# A nanobody against a bacterial tautomerase family protein

The site on this bacterial tautomerase family protein posed a problem of polar chemistry. Its two helical stretches and adjoining loop were rich in charged and hydrogen-bonding side chains, which a binder had to compensate for any water it displaced. All structures and effects described here came from computational prediction, with none measured experimentally.

Target sequence: MPLVRISLRRGKSAQHIAAIRNSVYRAMVEAFNVPQNDRFILVHQHDTEEFDYDPNYLDVPRTDDLVIIQIACNNTRTIEQKKAFYQRTAELLSKEPGLRPQDVFINLLETGKENWSFGNGVAQYA

Starting nanobody: QVQLQESGGGLVQAGGSLRLSCAASGSIFKDAAMDWDRQAPGKQRELVATISKKGRPVYADSVKGRFTISRDNAKNTVYLQMNSLKPEDTAVYYCNALFLNEGLEFEEYWGQGTQVTVSS

Predicted complex (target, then binder):
């Protein structure tokens, strides 16, 4: 179960945003074995004043097309799965909507099963 | 129904060149991102090059500087120019089309593949 938050500059088309959501979801299905009925993706669009990033951190050149993808997920994936996920996400986003790989920023926030409540005040995984 | 037909594969000496073509039937080509992927025997399929619907290319590190992807929207065709070929480039090469439909969902189509064999 991944909860996805995607942050980017405001002003992109609905098609651009949909391509990002669909590419990230597809990468999770392929690399993390996420089922088709397990899709929780929020898109956060920011005005210029609310989207401050370093254009060259770690010698990766970034532009205002930067997309920051933060995923809360259980701590059940190997290093190899995570590397495959990073690579596949950049590949898919380069196809649709056509982002530069340098503008794809990913952070995984791993947690335990007991840290989820999907409704009704119940911990369904614990 | 969209169909993709690859051509241009064959046997070539190391250091040589080949140009692959992928012709698309139907009207979706101008709206699709186009890929070339390859699969060597016993290996996973891997991305070789992609070209967005706007024409921006991206290459796998292993082929940068040697391969060039291009598209001709008038002919509904994507090309892969492969120069300085190496034996490790030996694989079946597949064409792929990916586009976002009116429902904002991906549709994807694959060709049947064309064999490239690079002899030492």
């Amino acid at each position: 179960m991944p909860l996805v938050r995607i942050s980017l500059r405001r002003g992109k088309s609905a098609q651009h945003i949909a391509a990002i959501r669909n590419s990230v979801y597809r990468a999770m299905v392929e690399a993390f074995n996420v089922p088709q009925n397990d899709r929780f993706i929020l898109v956060h669009q920011h005005d210029t004043e609310e989207f401050d990033y370093d254009p060259n951190y770690l010698d990766v050149p970034r532009t205002d097309d930067l997309v920051i993808i933060q995923i809360a997920c259980n701590n059940t994936r190997t290093i190899e799965q995570k590397k495959a996920f990073y690579q596949r996400t950049a590949e898919l986003l380069s196809k649709e909507p056509g982002l530069r790989p340098q503008d794809v920023f990913i952070n995984l926030l791993e947690t335990g099963k007991e840290n989820w409540s999907f409704g009704n005040g119940v911990a369904q995984y614990a | 129904q969209v169909q993709l037909q690859e051509s241009g594969g064959g046997l070539v000496q190391a250091g040589g060149s080949l140009r692959l073509s992928c012709a698309a039937s139907g009207s979706i080509f101008k709206d699709a991102a186009m890929d070339w992927d390859r699969q060597a025997p016993g290996k996973q399929r891997e991305l070789v090059a992609t070209i967005s619907k706007k024409g921006r290319p991206v290459y796998a590190d292993s082929v940068k500087g040697r391969f060039t992807i291009s598209r001709d929207n008038a002919k509904n065709t994507v090309y892969l120019q492969m120069n300085s070929l190496k034996p490790e480039d030996t694989a079946v090469y597949y064409c792929n089309a990916l586009f976002l439909n009116e429902g904002l969902e991906f549709e994807e189509y694959w060709g049947q593949g064309t064999q490239v064999t690079v002899s030492s």

Numbering runs sequentially along each chain, without an antibody scheme. Every mutation was in the binder, and each step was compared with the parent, the best design up to that point.

## CDR3 and its neighbours on the target helices

Step 1 combined p.Ala33Ile in CDR1 with p.Leu100Phe in CDR3 and was predicted to be very harmful. In the parent, binder Ala33 lay against target Lys95, and binder Leu100 against target Gln15. The variant could not be placed reliably. Either larger side chain may have crowded the interface.

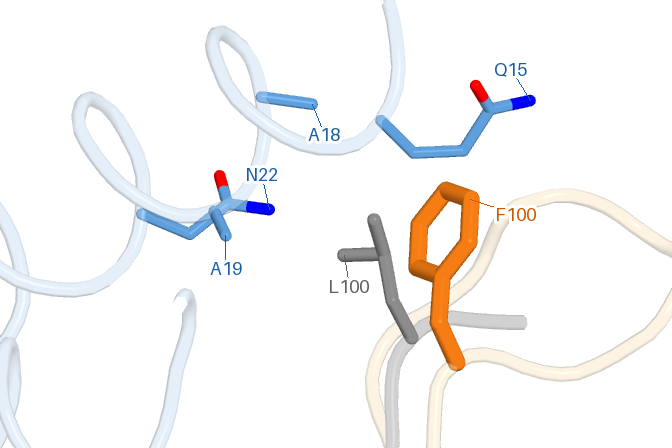
The p.Leu100Phe mutation is overlaid on the parent's pose, with the old side chain gray, the new one orange, and target Gln15, Ala18, Ala19 and Asn22 blue. In every panel, a dashed line is a polar contact in that particular model; the text goes by what most predictions agree on, which may be fewer bonds.

In step 2, p.Ser52Asn in CDR2 and p.Phe106Leu in CDR3 were predicted to be harmless but no improvement, so neither was kept. Binder position 52 only grazed the target with either residue. Like the phenylalanine, binder Leu106 met target Asn22, Ser23 and Glu96, but it exchanged target Ala19 for Arg26. Binder Lys53 gained a salt bridge to target Glu96, while binder Leu98 lost its packing there.

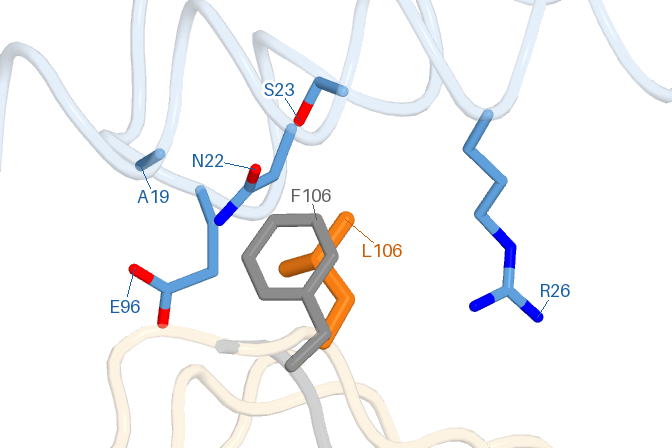
Binder p.Phe106Leu is shown with target Ala19, Asn22, Ser23, Arg26 and Glu96.

Step 3 paired p.Leu104Thr with p.Glu108Met, and the predicted effect was severely harmful. Binder Leu104 had rested on target Gln15 and Ala18, with a backbone hydrogen bond to target Asn22, and binder Glu108 had formed a salt bridge with target Arg26. No dependable complex emerged, perhaps because threonine offered less packing surface or because methionine carried no charge.

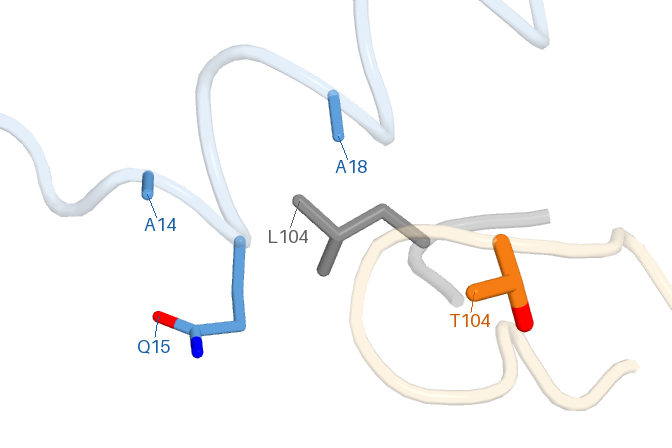
Binder p.Leu104Thr is laid onto the parent's pose near target Ala14, Gln15 and Ala18.

Together, p.Leu98Ala and p.Leu100Tyr were predicted to be very harmful in step 4. Binder Leu98 had covered target Lys95 and Glu96, and binder Leu100 had touched target Gln15. The variant's placement was uncertain. Alanine may have left a gap, or position 100 may have lacked room for a ring, which would also fit step 1.

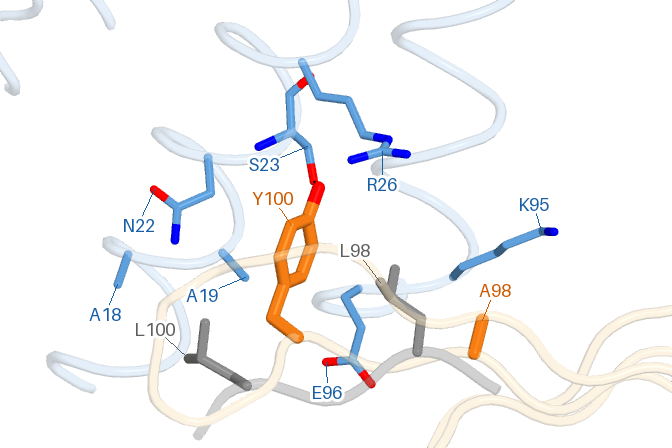
Binder p.Leu100Tyr and p.Leu98Ala appear with target Ala18, Ala19, Asn22, Lys95 and Glu96.

Step 5, p.Asn96Ser with p.Phe106Tyr, came out as strongly harmful in the prediction. Binder Asn96 had only brushed target Lys95, whereas binder Phe106 had nestled among target Ala19, Asn22, Ser23 and Glu96. An added hydroxyl might have been hard to accommodate there, but the variant had no reliable pose and neither mutation was tested alone.

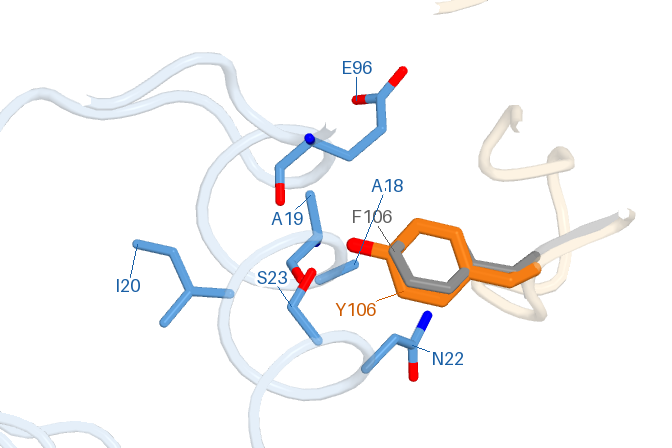
Binder p.Phe106Tyr is superimposed on the parent's pose beside target Ala19, Asn22, Ser23 and Glu96.

Step 6 joined p.Ser52Asn to p.Leu98Phe and was predicted to be helpful, replacing the starting design as parent. Binder Asn52 remained at the fringe of the interface. Binder Phe98 kept the leucine's contacts with target Lys95 and Glu96 and also reached target Leu92. The ring plausibly suited a patch formed by that leucine and the hydrocarbon stems of the charged residues.

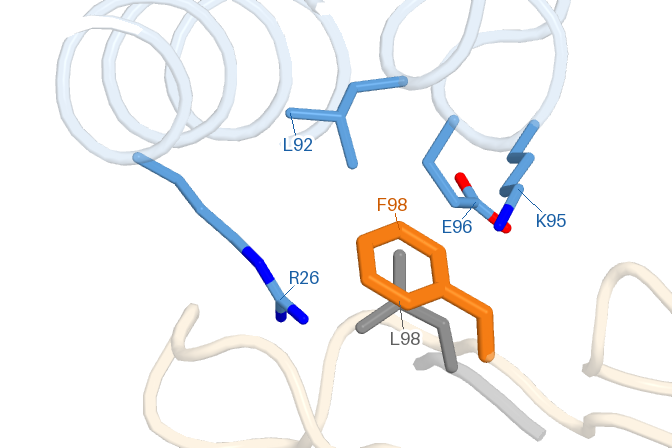
Binder p.Leu98Phe is shown facing target Arg26, Leu92, Lys95 and Glu96.

On its own in step 7, p.Phe106Leu was predicted to be helpful and was carried forward. Binder Phe106 had lain on target Ala19, Asn22 and Ser23, while the leucine settled against target Asn22 and Glu96. Binder Leu100 gained packing on target Ala19 and a backbone hydrogen bond to target Glu96, suggesting that the smaller neighbour let the loop sit closer. This design differed from the neutral variant of step 2 only by binder Phe98, which supported a real contribution from that ring.

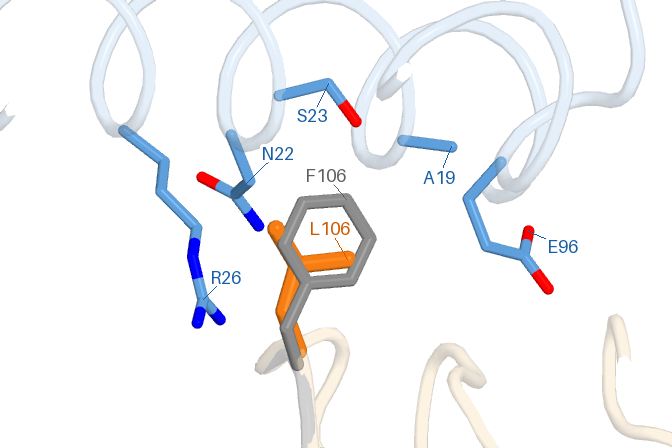
Binder p.Phe106Leu is drawn among target Ala19, Asn22, Ser23, Arg26 and Glu96.

## Around target Lys95

For step 8, p.Asn96Lys with p.Phe98Trp, the predicted result was very harmful. Binder Asn96 had skimmed target Lys95, and binder Phe98 had spanned target Arg26, Leu92, Lys95 and Glu96. No trustworthy pose remained. Repulsion between the lysines and the bulk of tryptophan were both possible causes.

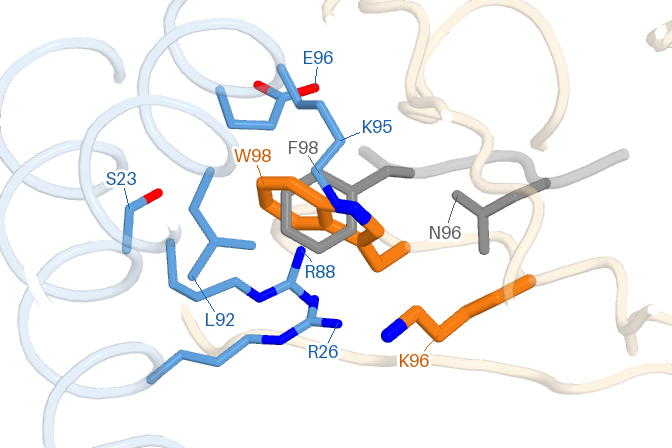
Binder p.Phe98Trp and p.Asn96Lys appear near target Arg26, Arg88, Leu92, Lys95 and Glu96.

The single mutation of step 9, p.Asn96Asp, was predicted to be harmful. A glancing contact with target Lys95 became a salt bridge, so the contacts did not explain the loss. One possibility was that a second acid, where binder Asp35 already paired with that lysine, could not repay the cost of shedding its water.

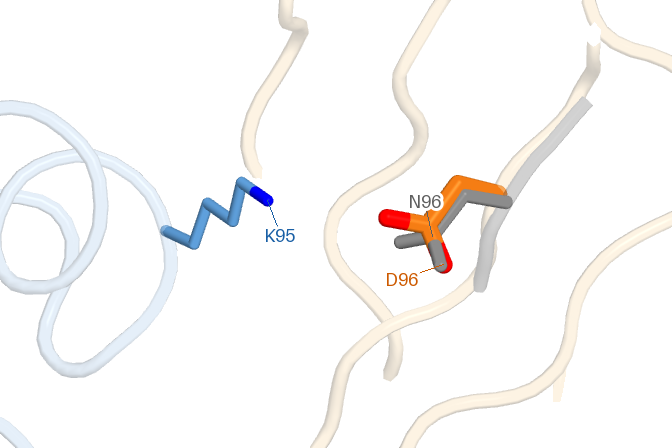
Binder p.Asn96Asp is shown beside target Lys95.

Step 10 introduced p.Thr50Tyr in CDR2 and p.Leu100Met, a pair predicted to be helpful and retained. Where threonine had scarcely reached, binder Tyr50 lay across target Glu91, Ser94 and Lys95 and hydrogen-bonded to the serine. Binder Met100 kept the leucine's contacts and added target Ala18 and Glu96, perhaps because an unbranched, flexible chain could follow the surface.

Elsewhere, binder Asn52 gained a hydrogen bond to the backbone of target Ser94, and binder Lys53 a salt bridge with target Glu96. Binder Asp35, Leu47 and Val58 lost packing, and the aspartate came near the like charge of target Glu91. The net benefit could not be assigned to either mutation.

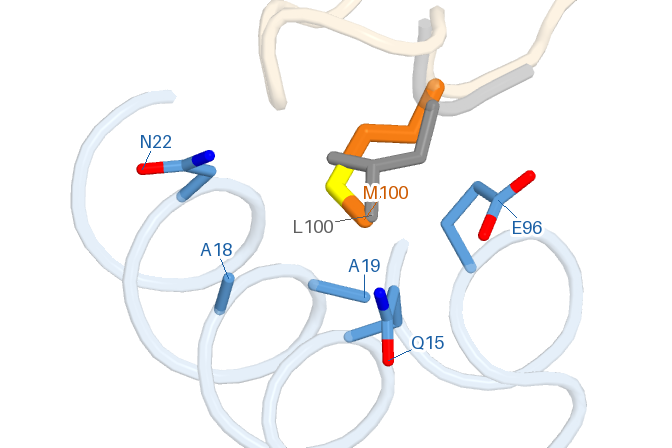
Binder p.Leu100Met is drawn with target Gln15, Ala18, Ala19, Asn22 and Glu96.

## The binder beside target Ala18 and Asn22

In step 11, p.Leu104Thr and p.Leu106Trp were predicted to be highly harmful. Binder Thr104 preserved the backbone hydrogen bond to target Asn22 but lost packing on target Ala18. Binder Trp106 left target Asn22 and covered target Arg26, Leu92, Lys95 and Glu96, while binder Phe98 lost all of those except the lysine. The two rings appeared to compete for one patch.

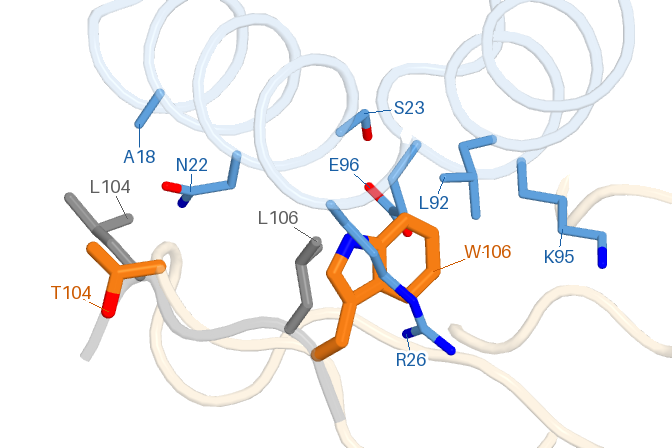
Binder p.Leu106Trp and p.Leu104Thr are shown with target Ala18, Asn22, Arg26, Leu92, Lys95 and Glu96.

Step 12, p.Phe99Tyr with p.Leu104Gln, was predicted to be harmless without being a gain, and the parent stood. Either ring at binder position 99 only brushed target Glu96. Binder Gln104 reproduced the leucine's packing on target Ala18 and its backbone hydrogen bond to target Asn22, so a polar tip seemed acceptable there.

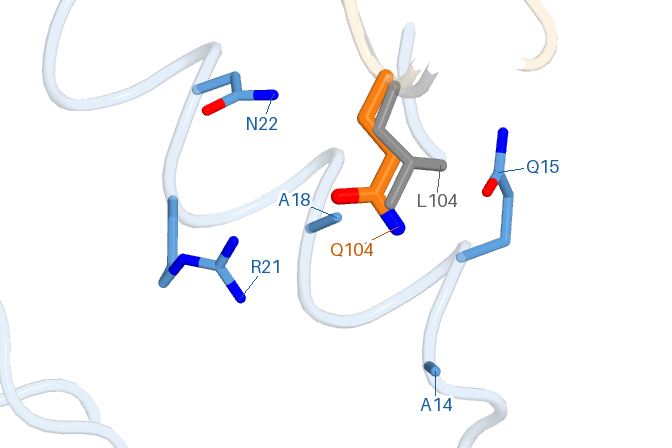
Binder p.Leu104Gln appears alongside target Ala14, Gln15, Ala18, Arg21 and Asn22.

Combining p.Val58Tyr in CDR2 with p.Leu104Gln in step 13 was predicted to be helpful, and both entered the parent. Binder Val58 had held no stable contact, but the tyrosine reached target Ser94 and Pro101. Binder Lys54 gained packing on target Gly98 and a hydrogen bond to its backbone, while binder Tyr50 stopped packing against target Ser94. Contacts at binder position 104 were unchanged, making the new tyrosine the likelier contributor, although it was never tested alone.

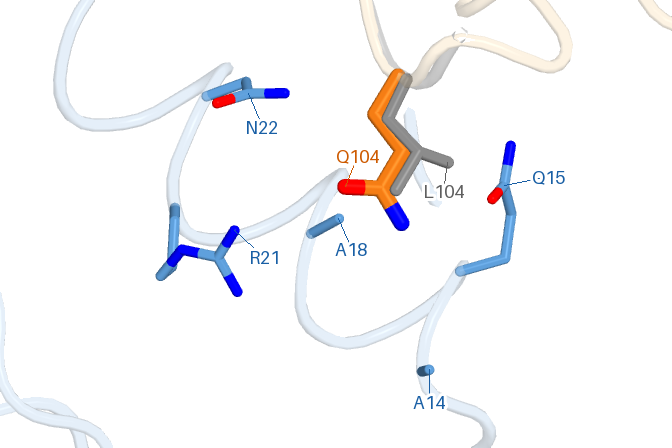
Binder p.Leu104Gln is drawn near target Gln15, Ala18, Arg21 and Asn22.

## CDR2 at target Ser94 and the adjoining loop

Step 14 made p.Tyr50Glu and p.Asn52Gln, which were predicted to be very harmful. Binder Glu50 kept the hydrogen bond to target Ser94 and formed a salt bridge with target Lys95, but the ring's packing was gone. Binder Gln52 extended its hydrogen bonding to the backbone of target Gly98 and Leu99. Meanwhile, binder Lys54 lost target Gly98, and binder Tyr58 lost target Serode94. The new polar contacts apparently did not make up for what they replaced.

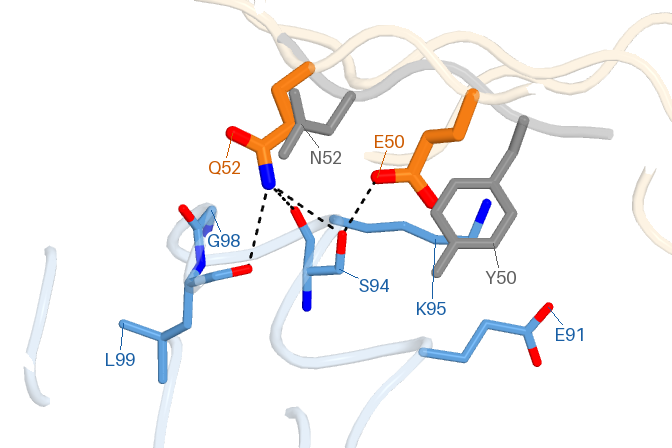
Binder p.Asn52Gln and p.Tyr50Glu are shown with target Glu91, Ser94, Lys95, Gly98 and Leu99.

In step 15, p.Asn52Pro alone was predicted to be severely harmful. The hydrogen bond to the backbone of target Ser94 disappeared. Although binder Tyr50 regained packing on that serine, binder Lys54 and Arg56 let go of target Gly98 and Arg100, respectively. Proline cannot donate a hydrogen bond, and its rigid ring may also have reshaped CDR2.

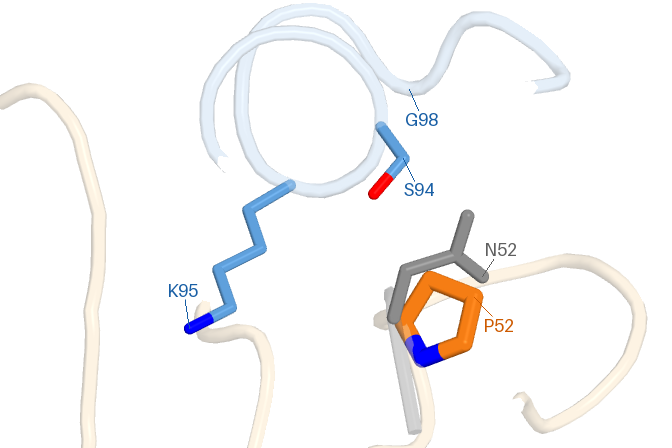
Binder p.Asn52Pro appears beside target Ser94, Lys95 and Gly98.

## CDR3 around target Glu96

The pair in step 16, p.Phe99Gly and p.Leu106Ser, was predicted to be very harmful. Binder Phe99 had hardly touched target Glu96, while binder Leu106 had sat against target Asn22, Arg26 and Glu96. The variant found no convincing placement. Glycine may have loosened the loop, and serine may have been too small and polar to replace leucine.

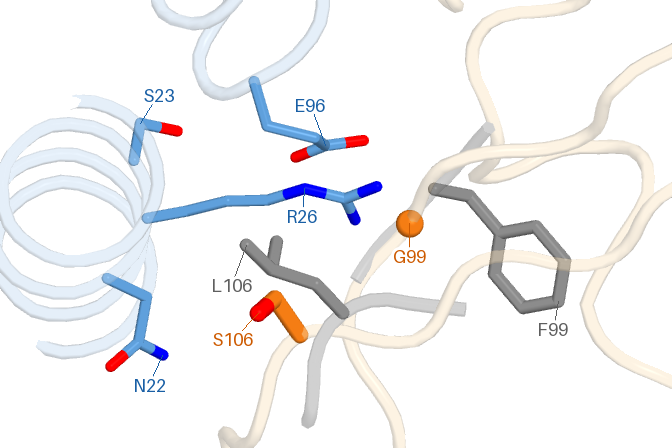
Binder p.Leu106Ser and p.Phe99Gly are drawn with target Asn22, Ser23, Arg26 and Glu96.

## The whole interface

The best design was that of step 13, carrying p.Thr50Tyr, p.Ser52Asn, p.Val58Tyr, p.Leu98Phe, p.Leu100Met, p.Leu104Gln and p.Phe106Leu. It was predicted to be far better than the start, with a confidently modelled interface.

Final nanobody: QVQLQESGGGLVQAGGSLRLSCAASGSIFKDAAMDWDRQAPGKQRELVAYINKKGRPYYADSVKGRFTISRDNAKNTVYLQMNSLKPEDTAVYYCNAFFMNEGQELEEYWGQGTQVTVSS

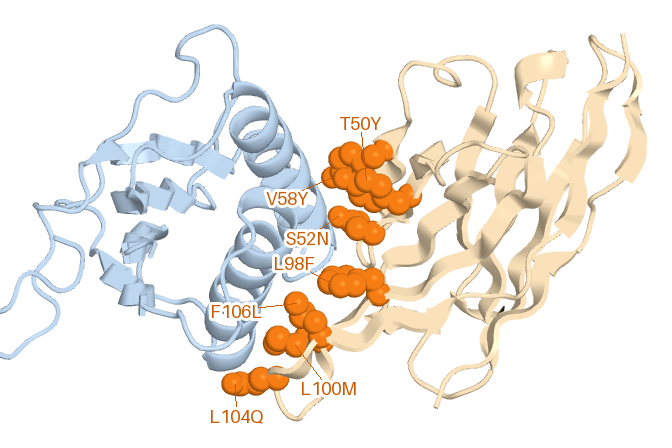
The final complex shows the target in pale blue and the binder in pale orange, with side chains that differ from the start as orange spheres.

The predictions favored well-fitted packing across this polar site. In the binder's CDR3, that meant phenylalanine at 98 over target Leu92 and its charged neighbours, flexible methionine at 100 along target Gln15, Ala18 and Ala19, and a medium-sized leucine at 106. Binder position 104 accepted leucine or glutamine. In CDR2, they favored tyrosines at 50 and 58 around target Ser94, with asparagine at 52 bonding to its backbone. Binder Asp35, Lys53 and Glu108 supplied salt bridges to target Lys95, Glu96 and Arg26, respectively.

Single mutations argued against proline at binder position 52 and aspartate at 96. Paired mutations cast less certain doubt on rings at binder position 100, alanine or tryptophan at 98, threonine at 104, and tyrosine, tryptophan or serine at 106. Both variants that added a salt bridge to target Lys95 fared worse, so the predictions favored covering that lysine over bringing more charge to it.